The starting design was a 113-residue nanobody (VHH) modelled against an HTH LytTR-type domain-containing protein from Ligilactobacillus equi, possibly just one domain of it. All structures and binding effects described here came from computation rather than measurement. Residues are numbered sequentially along each chain, not by an antibody scheme.

Target sequence: MKIRFKKVSGMKIGDIFVEISAREYNQQVQKLEVKLQEPNDINIKVDGRVVKILLKELESVEVLGDYLKLYPQGLLFRGTLSQFLTRLPLNFIQVSRSTVINLNFLQKVEPALSGNKIAKLYSGQPVSISRRYWKDVRERILQ

Starting nanobody: DVQLVESGGGLVQPGGSLRLSCAASESIFSLAAMAWYRQGPGEQRELVAVIFGGDSAEYADSVKGRFTISRDNAKNMVYLLMSNLRPEDTAVYYCNRLFAEPWGQGTQVTVSS

Co-folded model of the target and the binder:
């Protein structure tokens, strides 16, 4: 595989155009497309400074008032769960009005009273999944 | 990049059983959720089963009660035990992390009398 950089002075600052040239569309081309589109990290603003969050280390996000708390990092930043979820890969799923989990850290799902489920994440923090959201979680996984 | 190699497919009669294997080139403890998918002739690829980092698993309704996903983290292996196979289970079976691309070559399962 050969890579060539071309400077294009007229492009919008921050824009990158990637062209993949190959004899045919195959698994190797598909691999490259996935790597180019999947985010590995995101930036958030904490007390006026920019902090980088590695998505492979993010287990869950919890709403606390006007803030979102990231686990296991313990960081808090102002935002809404719905907007933040749009920045996250497909392995992040909402499990209640107040909580998003990373399915790659999901260890066990156990029944709880009232038909809810308890998700146990790698760090050991239990997370309640409501009956309504459990249906959505299964549909996302099984789609 | 983790390399995943599927094996164990073959030709089997209806009602038969097969065990598929997925060998990973690196430890799959760091991958947490692993899945088996399948694609039949002229069909879209569908998820068959997922196993989370522990021992919890979820199955497509079409295979629930007949298929069992398992993992051996010490050997970097994921398995799919398929029982009571039906002609509609005929497909190429793929192993991957949940929601990941790209796909390997898969292993062909053909259920025919």
């Amino acid at each position: 595989m050969k890579i060539r950089f071309k400077k294009v002075s007229g492009m919008k600052i921050g824009d990158i155009f990637v062209e993949i040239s190959a004899r045919e569309y195959n698994q190797q081309v598909q691999k490259l497309e996935v790597k180019l589109q999947e985010p590995n990290d995101i930036n958030i603003k904490v007390d006026g400074r920019v902090v980088k969050i590695l998505l492979k280390e993010l287990e869950s996000v919890e709403v606390l008032g006007d803030y979102l708390k990231l686990y296991p990092q313990g960081l808090l930043f102002r935002g809404t769960l719905s907007q933040f979820l749009t920045r996250l890969p497909l392995n992040f799923i909402q499990v209640s009005r107040s909580t998003v989990i990373n399915l790659n850290f999901l260890q066990k799902v156990e029944p709880a009273l009232s038909g809810n489920k308890i998700a146990k994440l790698y760090s050991g923090q239990p997370v309640s999944i409501s009956r309504r959201y459990w249906k959505d979680v299964r549909e996302r996984i099984l789609q | 990049d983790v390399q995943l190699v599927e094996s164990g497919g073959g030709l089997v009669q209806p009602g038969g059983s097969l065990r598929l294997s997925c060998a990973a080139s690196e430890s799959i403890f760091s991958l947490a959720a692993m899945a088996w998918y399948r694609q039949g002739p002229g069909e879209q690829r569908e998820l068959v089963a997922v196993i989370f980092g522990g021992d919890s698993a979820e199955y497509a309704d079409s295979v629930k009660g007949r298929f069992t996903i398992s993992r051996d983290n010490a050997k970097n292996m994921v398995y799919l035990l398929m029982s009571n196979l039906r002609p509609e289970d005929t497909a190429v079976y793929y192993c991957n992390r949940l929601f990941a691309e790209p796909w390997g070559q898969g292993t062909q399962v053909t259920v025919s009398s």

The nanobody sat with CDR2 along a target strand, where its Gly53, Gly54 and Ser56 hydrogen-bonded to the backbone of target Leu106, Gln107 and Val109. Binder Leu47, Val50, Phe52, Leu98 and Phe99 gathered around Ile141 on a target helix. On the same helix, target Arg138 formed salt bridges with binder Glu58 and Asp61 and lay close to the like-charged binder Lys64.

The first mutant was Ser30Arg/Glu58Leu. Ser30 in CDR1 had no steady contact, while Glu58 in CDR2 lay against target Trp134 and Arg138. Introducing the pair increased predicted affinity, and this became the running best. Leu58 kept both neighbours and reached target Ile141, Arg30 grazed target Tyr122, and binder Leu98 lost target Leu103. Hydrophobic packing may have been worth more than the salt bridge, though neither mutation was tried alone.

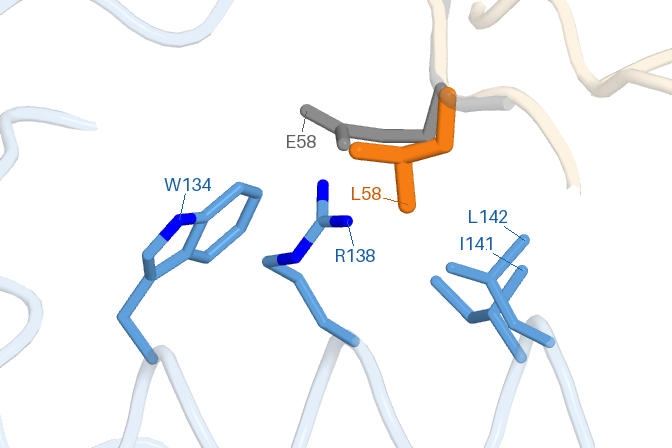
Glu58Leu beside target Trp134, Arg138, Ile141 and Leu142, with the old side chain gray, the new one orange and target residues blue. Throughout, dashed lines are the polar contacts of just the one model drawn; some don't hold up in repeat predictions, and the text doesn't count them.

Leu58Phe changed the leucine now resting against target Trp134, Arg138 and Ile141. The computed verdict was detrimental. Phenylalanine touched the same residues, so the contacts did not explain the loss; a rigid ring may simply have fitted less well.

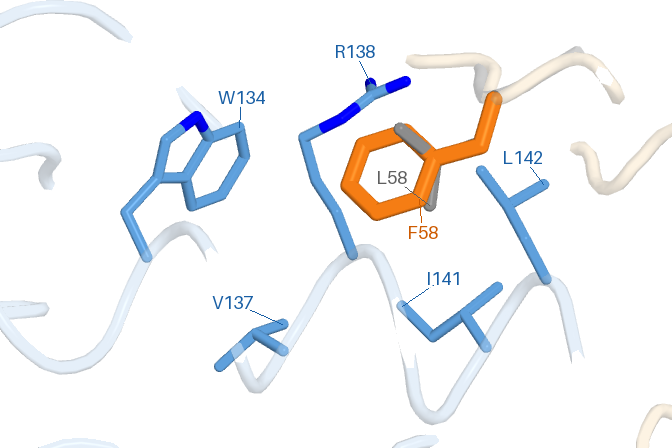
Leu58Phe with target Trp134, Val137, Arg138, Ile141 and Leu142.

Phe52Tyr/Asp55Met altered CDR2, where Phe52 lay against target Leu106 and Ile141 and Asp55 only brushed target Gln107 and Lys108. Given these mutations, the model expected greatly diminished binding. It could not place the nanobody reliably. A hydroxyl among hydrophobic side chains could be costly, but the methionine may also have contributed.

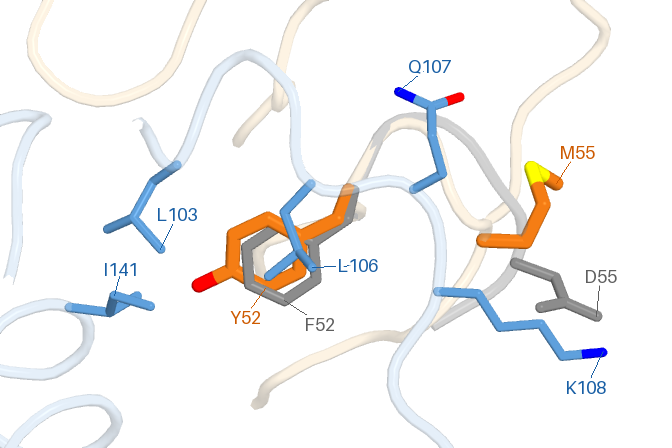
Phe52Tyr/Asp55Met laid onto the earlier pose, near target Leu106, Gln107, Lys108 and Ile141.

Leu31Ile/Leu58Trp replaced the CDR1 leucine on target Tyr122 and the CDR2 leucine on target Trp134, Arg138 and Ile141. The binder was expected to bind far less tightly, and no dependable pose emerged. Tryptophan might have crowded a spot where phenylalanine had already fared worse, although its effect could not be separated from that of Ile31.

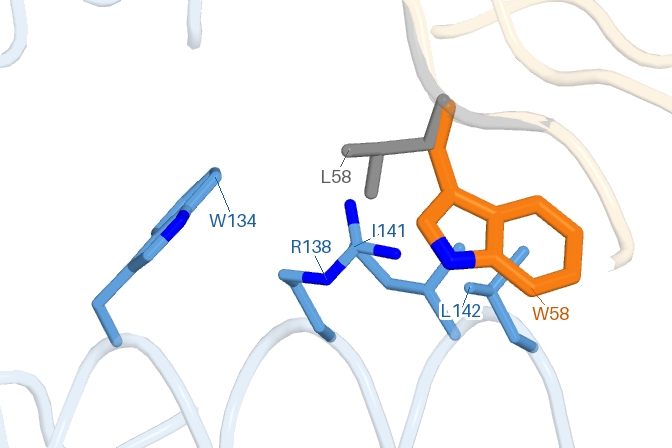
Leu58Trp laid onto the earlier pose, with target Trp134, Arg138, Ile141 and Leu142.

Leu31Ile/Leu58Glu changed the same leucines, this time restoring the original glutamate at 58. Predicted binding went down sharply, again without a trustworthy pose. Since the starting design had accommodated Glu58, suspicion fell partly on Ile31, whose branching next to the backbone might have disturbed CDR1.

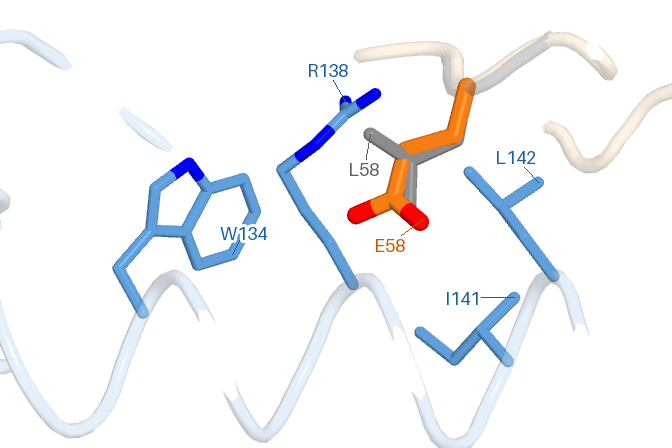
Leu58Glu laid onto the earlier pose, with target Trp134, Arg138, Ile141 and Leu142.

Ala33Pro changed a CDR1 residue that only skimmed target Leu103 and Asn104. Introducing it raised predicted affinity, and it joined the running best. Proline settled against both residues. Its ring probably filled space that the methyl group had left open, and may also have stiffened the loop.

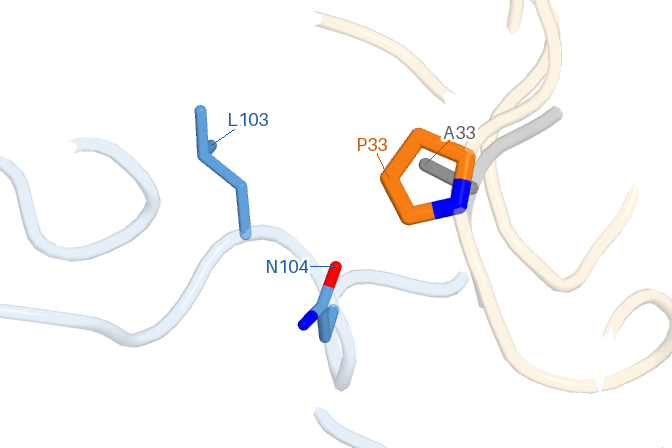
Ala33Pro beside target Leu103 and Asn104.

Leu31Pro replaced the leucine resting on target Tyr122. The mutation was judged inconsequential for predicted binding and was not kept. Pro31 made only light contact with target Asn104, Gln107 and Tyr122, but binder Arg30 now lay against target Phe105 and Tyr122, perhaps making up the difference.

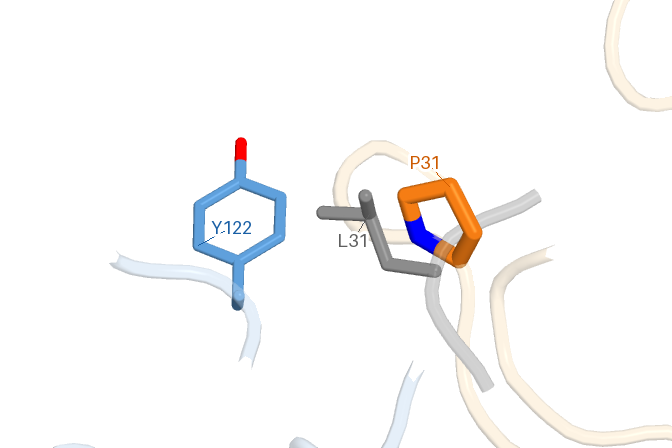
Leu31Pro beside target Tyr122.

Leu31Ser/Phe52Ser removed the side chains covering target Tyr122 (from position 31) and target Leu106 and Ile141 (from 52). The model expected much weaker binding and found no convincing placement. Small polar serines would probably have left both hydrophobic patches poorly covered.

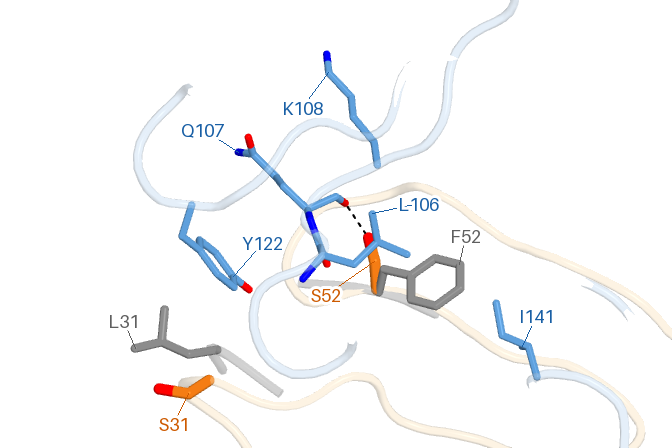
Leu31Ser/Phe52Ser with target Leu106, Gln107, Lys108, Tyr122 and Ile141.

Asp55Asn/Ser56Thr acted along the target strand. In the running best, Asp55 formed a salt bridge with target Lys108, and Ser56 lay against that lysine while hydrogen-bonding to the backbone of target Val109. The binder was expected to bind about as tightly, and the running best stood. Asn55 gave up the salt bridge, while Thr56 kept the hydrogen bond and leaned on Val109. The pose shifted: binder Leu47 gained target Ile141 and Leu142, Pro33 traded target Leu103 and Asn104 for Gln107, and Leu31 left target Tyr122. Gains and losses apparently cancelled.

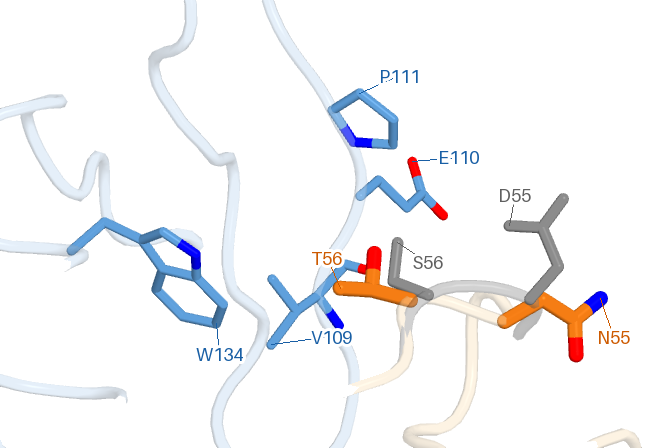
Asp55Asn/Ser56Thr, with the old binder laid onto the new pose, near target Val109, Glu110, Pro111 and Trp134.

Pro33Ser/Asp55Glu replaced the proline against target Leu103 and Asn104 and lengthened the acid paired with target Lys108. Predicted binding went down. Ser33 hydrogen-bonded to the Leu103 backbone, and Glu55 merely brushed target Gln107 and Lys108. The new bond seemingly did not repay the lost packing and salt bridge.

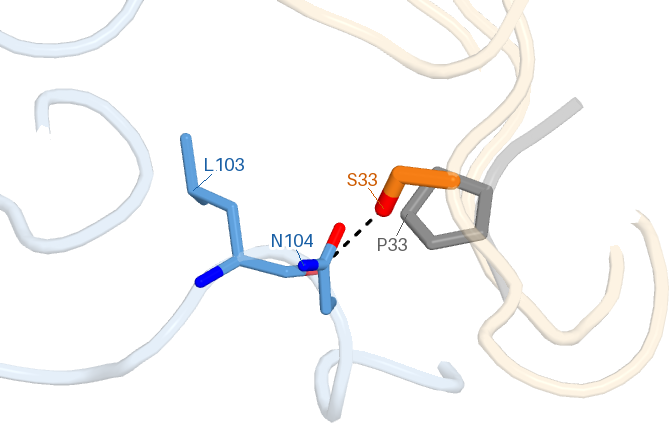
Pro33Ser beside target Leu103 and Asn104.

Ser56Glu/Leu58Asp changed the serine at target Lys108 and Val109 and the leucine at target Trp134, Arg138 and Ile141. Introducing both acids greatly decreased predicted affinity and left the pose uncertain. Although the target offered positive charges nearby, carboxylates were probably a poor match for the largely nonpolar surface around them.

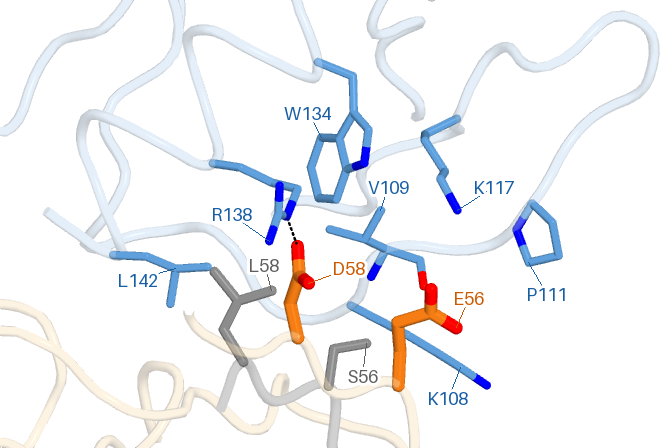
Ser56Glu/Leu58Asp with target Lys108, Val109, Trp134, Arg138 and Leu142.

Gly54Leu/Leu98Gly replaced the glycine whose backbone bonded to target Gln107 and the CDR3 leucine on target Ile141. The computed verdict was strongly detrimental, with no reliable pose. Glycine at 98 would have uncovered part of Ile141 and might have loosened CDR3, but any cost of Leu54 remained unresolved.

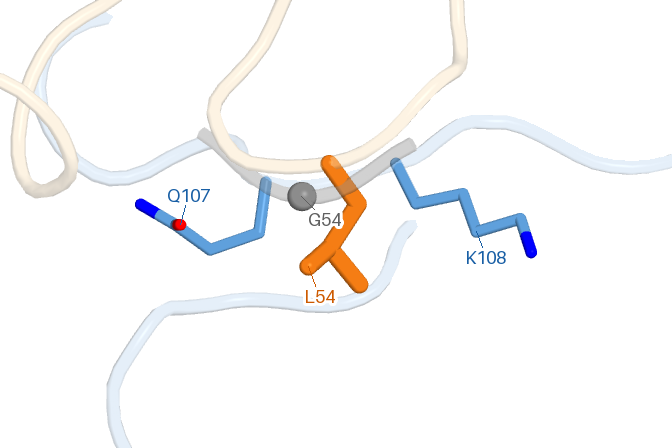
Gly54Leu beside target Gln107 and Lys108.

Phe52Ser, on its own, removed the ring lying against target Leu106 and Ile141. The model expected severely diminished binding and could not settle on a pose. This mutation was therefore enough for a loss like that of Leu31Ser/Phe52Ser, probably because the ring tied together the hydrophobic centre of the site.

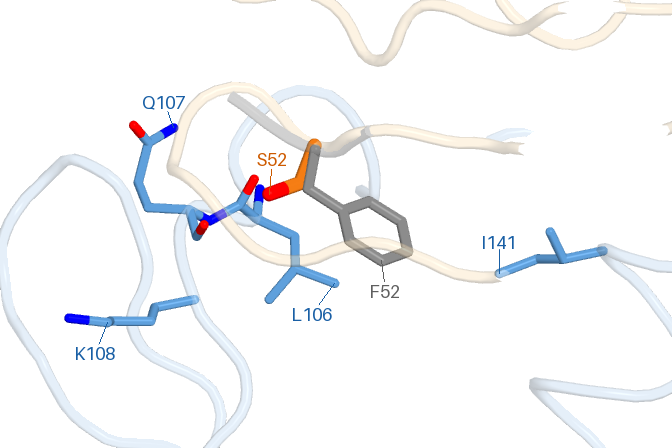
Phe52Ser laid onto the earlier pose, with target Leu106, Gln107, Lys108 and Ile141.

Gly54Gln/Ser56Trp changed the residues hydrogen-bonded to the backbone of target Gln107 and Val109. With these, the binder was expected to bind more tightly, and the mutant became the running best. Trp56 spread across target Lys108, Val109 and Trp134, while Gln54 had no steady contact. In the shifted pose, binder Leu47 gained target Leu142 and Asp61 regained its salt bridge with target Arg138. Binder Val50 lost target Ile141, Leu58 lost target Trp134, and the backbone bonds from positions 53, 54 and 56 disappeared. The broad indole surface plausibly outweighed these losses, though it was never tried without Gln54.

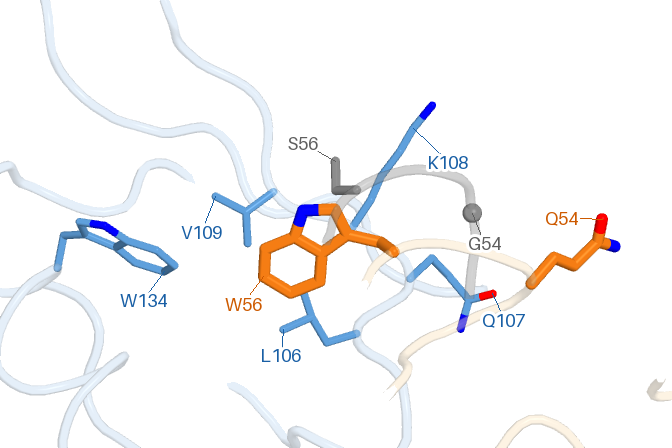
Gly54Gln/Ser56Trp with target Leu106, Gln107, Lys108, Val109 and Trp134.

Leu31Met/Leu58Pro replaced the leucines on target Tyr122 and Ile141, respectively. Predicted binding fell steeply. Met31 left Tyr122 and only grazed target Asn104 and Gln107. Pro58 touched target Ile141, Leu142 and Gln143, and binder Trp56 also reached Ile141 and Gln143, but Asp61 and Lys64 drew away from target Arg138, breaking the salt bridge. Proline may have distorted the binder strand leading to those residues.

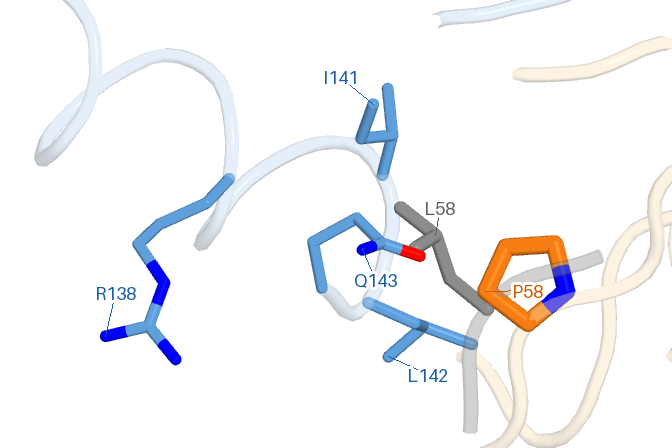
Leu58Pro with target Arg138, Ile141, Leu142 and Gln143.

Gly53Lys/Glu101Pro changed a glycine now only lightly touching target Leu106 and Gln107, and a CDR3 glutamate with no steady contact. Introducing the pair lowered predicted affinity. Lys53 lay against target Gln107 and Tyr122, binder Gln54 hydrogen-bonded to Gln107, and Pro101 brushed target Gln37. These added contacts did not account for the decline.

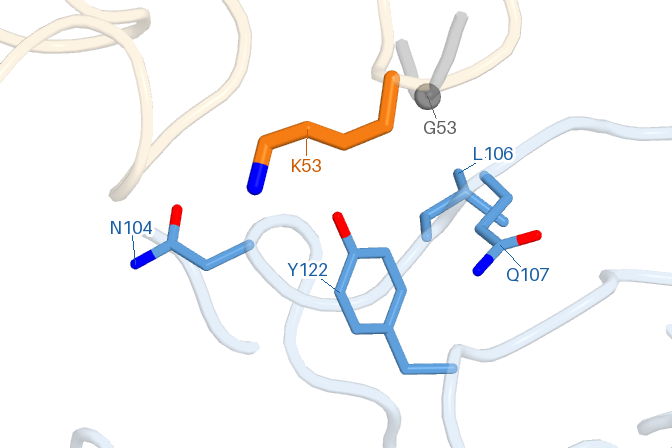
Gly53Lys with target Asn104, Leu106, Gln107 and Tyr122.

Gly53Pro/Tyr59Val changed that same glycine beside target Leu106 and Gln107, together with the tyrosine whose backbone bonded to target Arg138. The computed verdict was beneficial, and both mutations were kept. Pro53 rested on Gln107, and binder Gln54 formed a backbone hydrogen bond with Gln107 while lying against it and Lys108. Val59 only skimmed target Arg138 and Leu142. Proline may have held the CDR2 turn in a shape suited to the target strand, although valine's share was unknown.

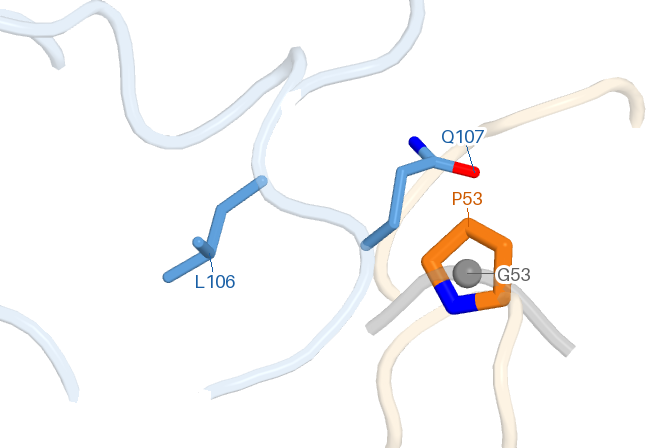
Gly53Pro beside target Leu106 and Gln107.

That mutant was the best overall. It carried Ser30Arg/Ala33Pro/Gly53Pro/Gly54Gln/Ser56Trp/Glu58Leu/Tyr59Val, had a confidently modelled interface and was predicted to bind far better than the starting design.

Final nanobody: DVQLVESGGGLVQPGGSLRLSCAASESIFRLAPMAWYRQGPGEQRELVAVIFPQDWALVADSVKGRFTISRDNAKNMVYLLMSNLRPEDTAVYYCNRLFAEPWGQGTQVTVSS

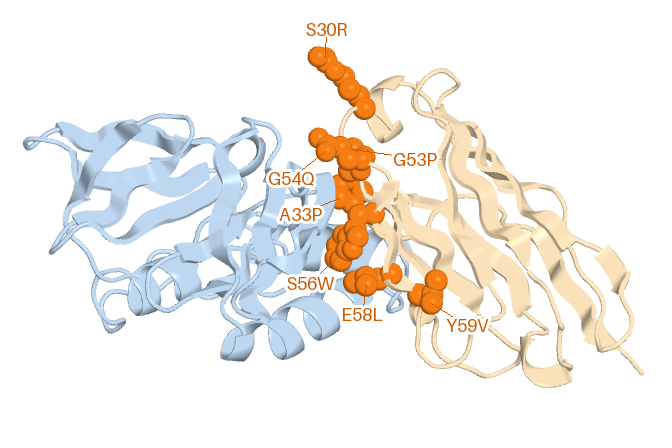
The final complex, with the target pale blue, the binder pale orange and the side chains that differ from the start as orange spheres.

Taken together, the predictions favored hydrophobic cover for target Ile141 and its neighbours. Binder Phe52 had the clearest single role, spanning target Leu106, Gln107 and Ile141, with support from Leu47, Val50 and Leu98, while Phe99 covered target Asn91, Leu103 and Arg140. Position 58 did best with a medium aliphatic side chain, leucine. Along the target strand, the favored combination was a compact proline at 53, a backbone hydrogen bond from Gln54 and a large aromatic at 56 reaching target Trp134. CDR1 was best served by proline at 33 against target Asn104 and by cover for target Tyr122, usually from Leu31. Binder Asp61 supplied the remaining salt bridge, to target Arg138.

The predictions argued most directly against serine at 52 and phenylalanine at 58. Less certainly, because other mutations came with them, they disfavored tyrosine at 52, isoleucine at 31, glycine at 98, acids at both 56 and 58, and tryptophan or proline at 58. Close nonpolar fit generally seemed to matter more to this target than matching its positive charges or simply adding contacts.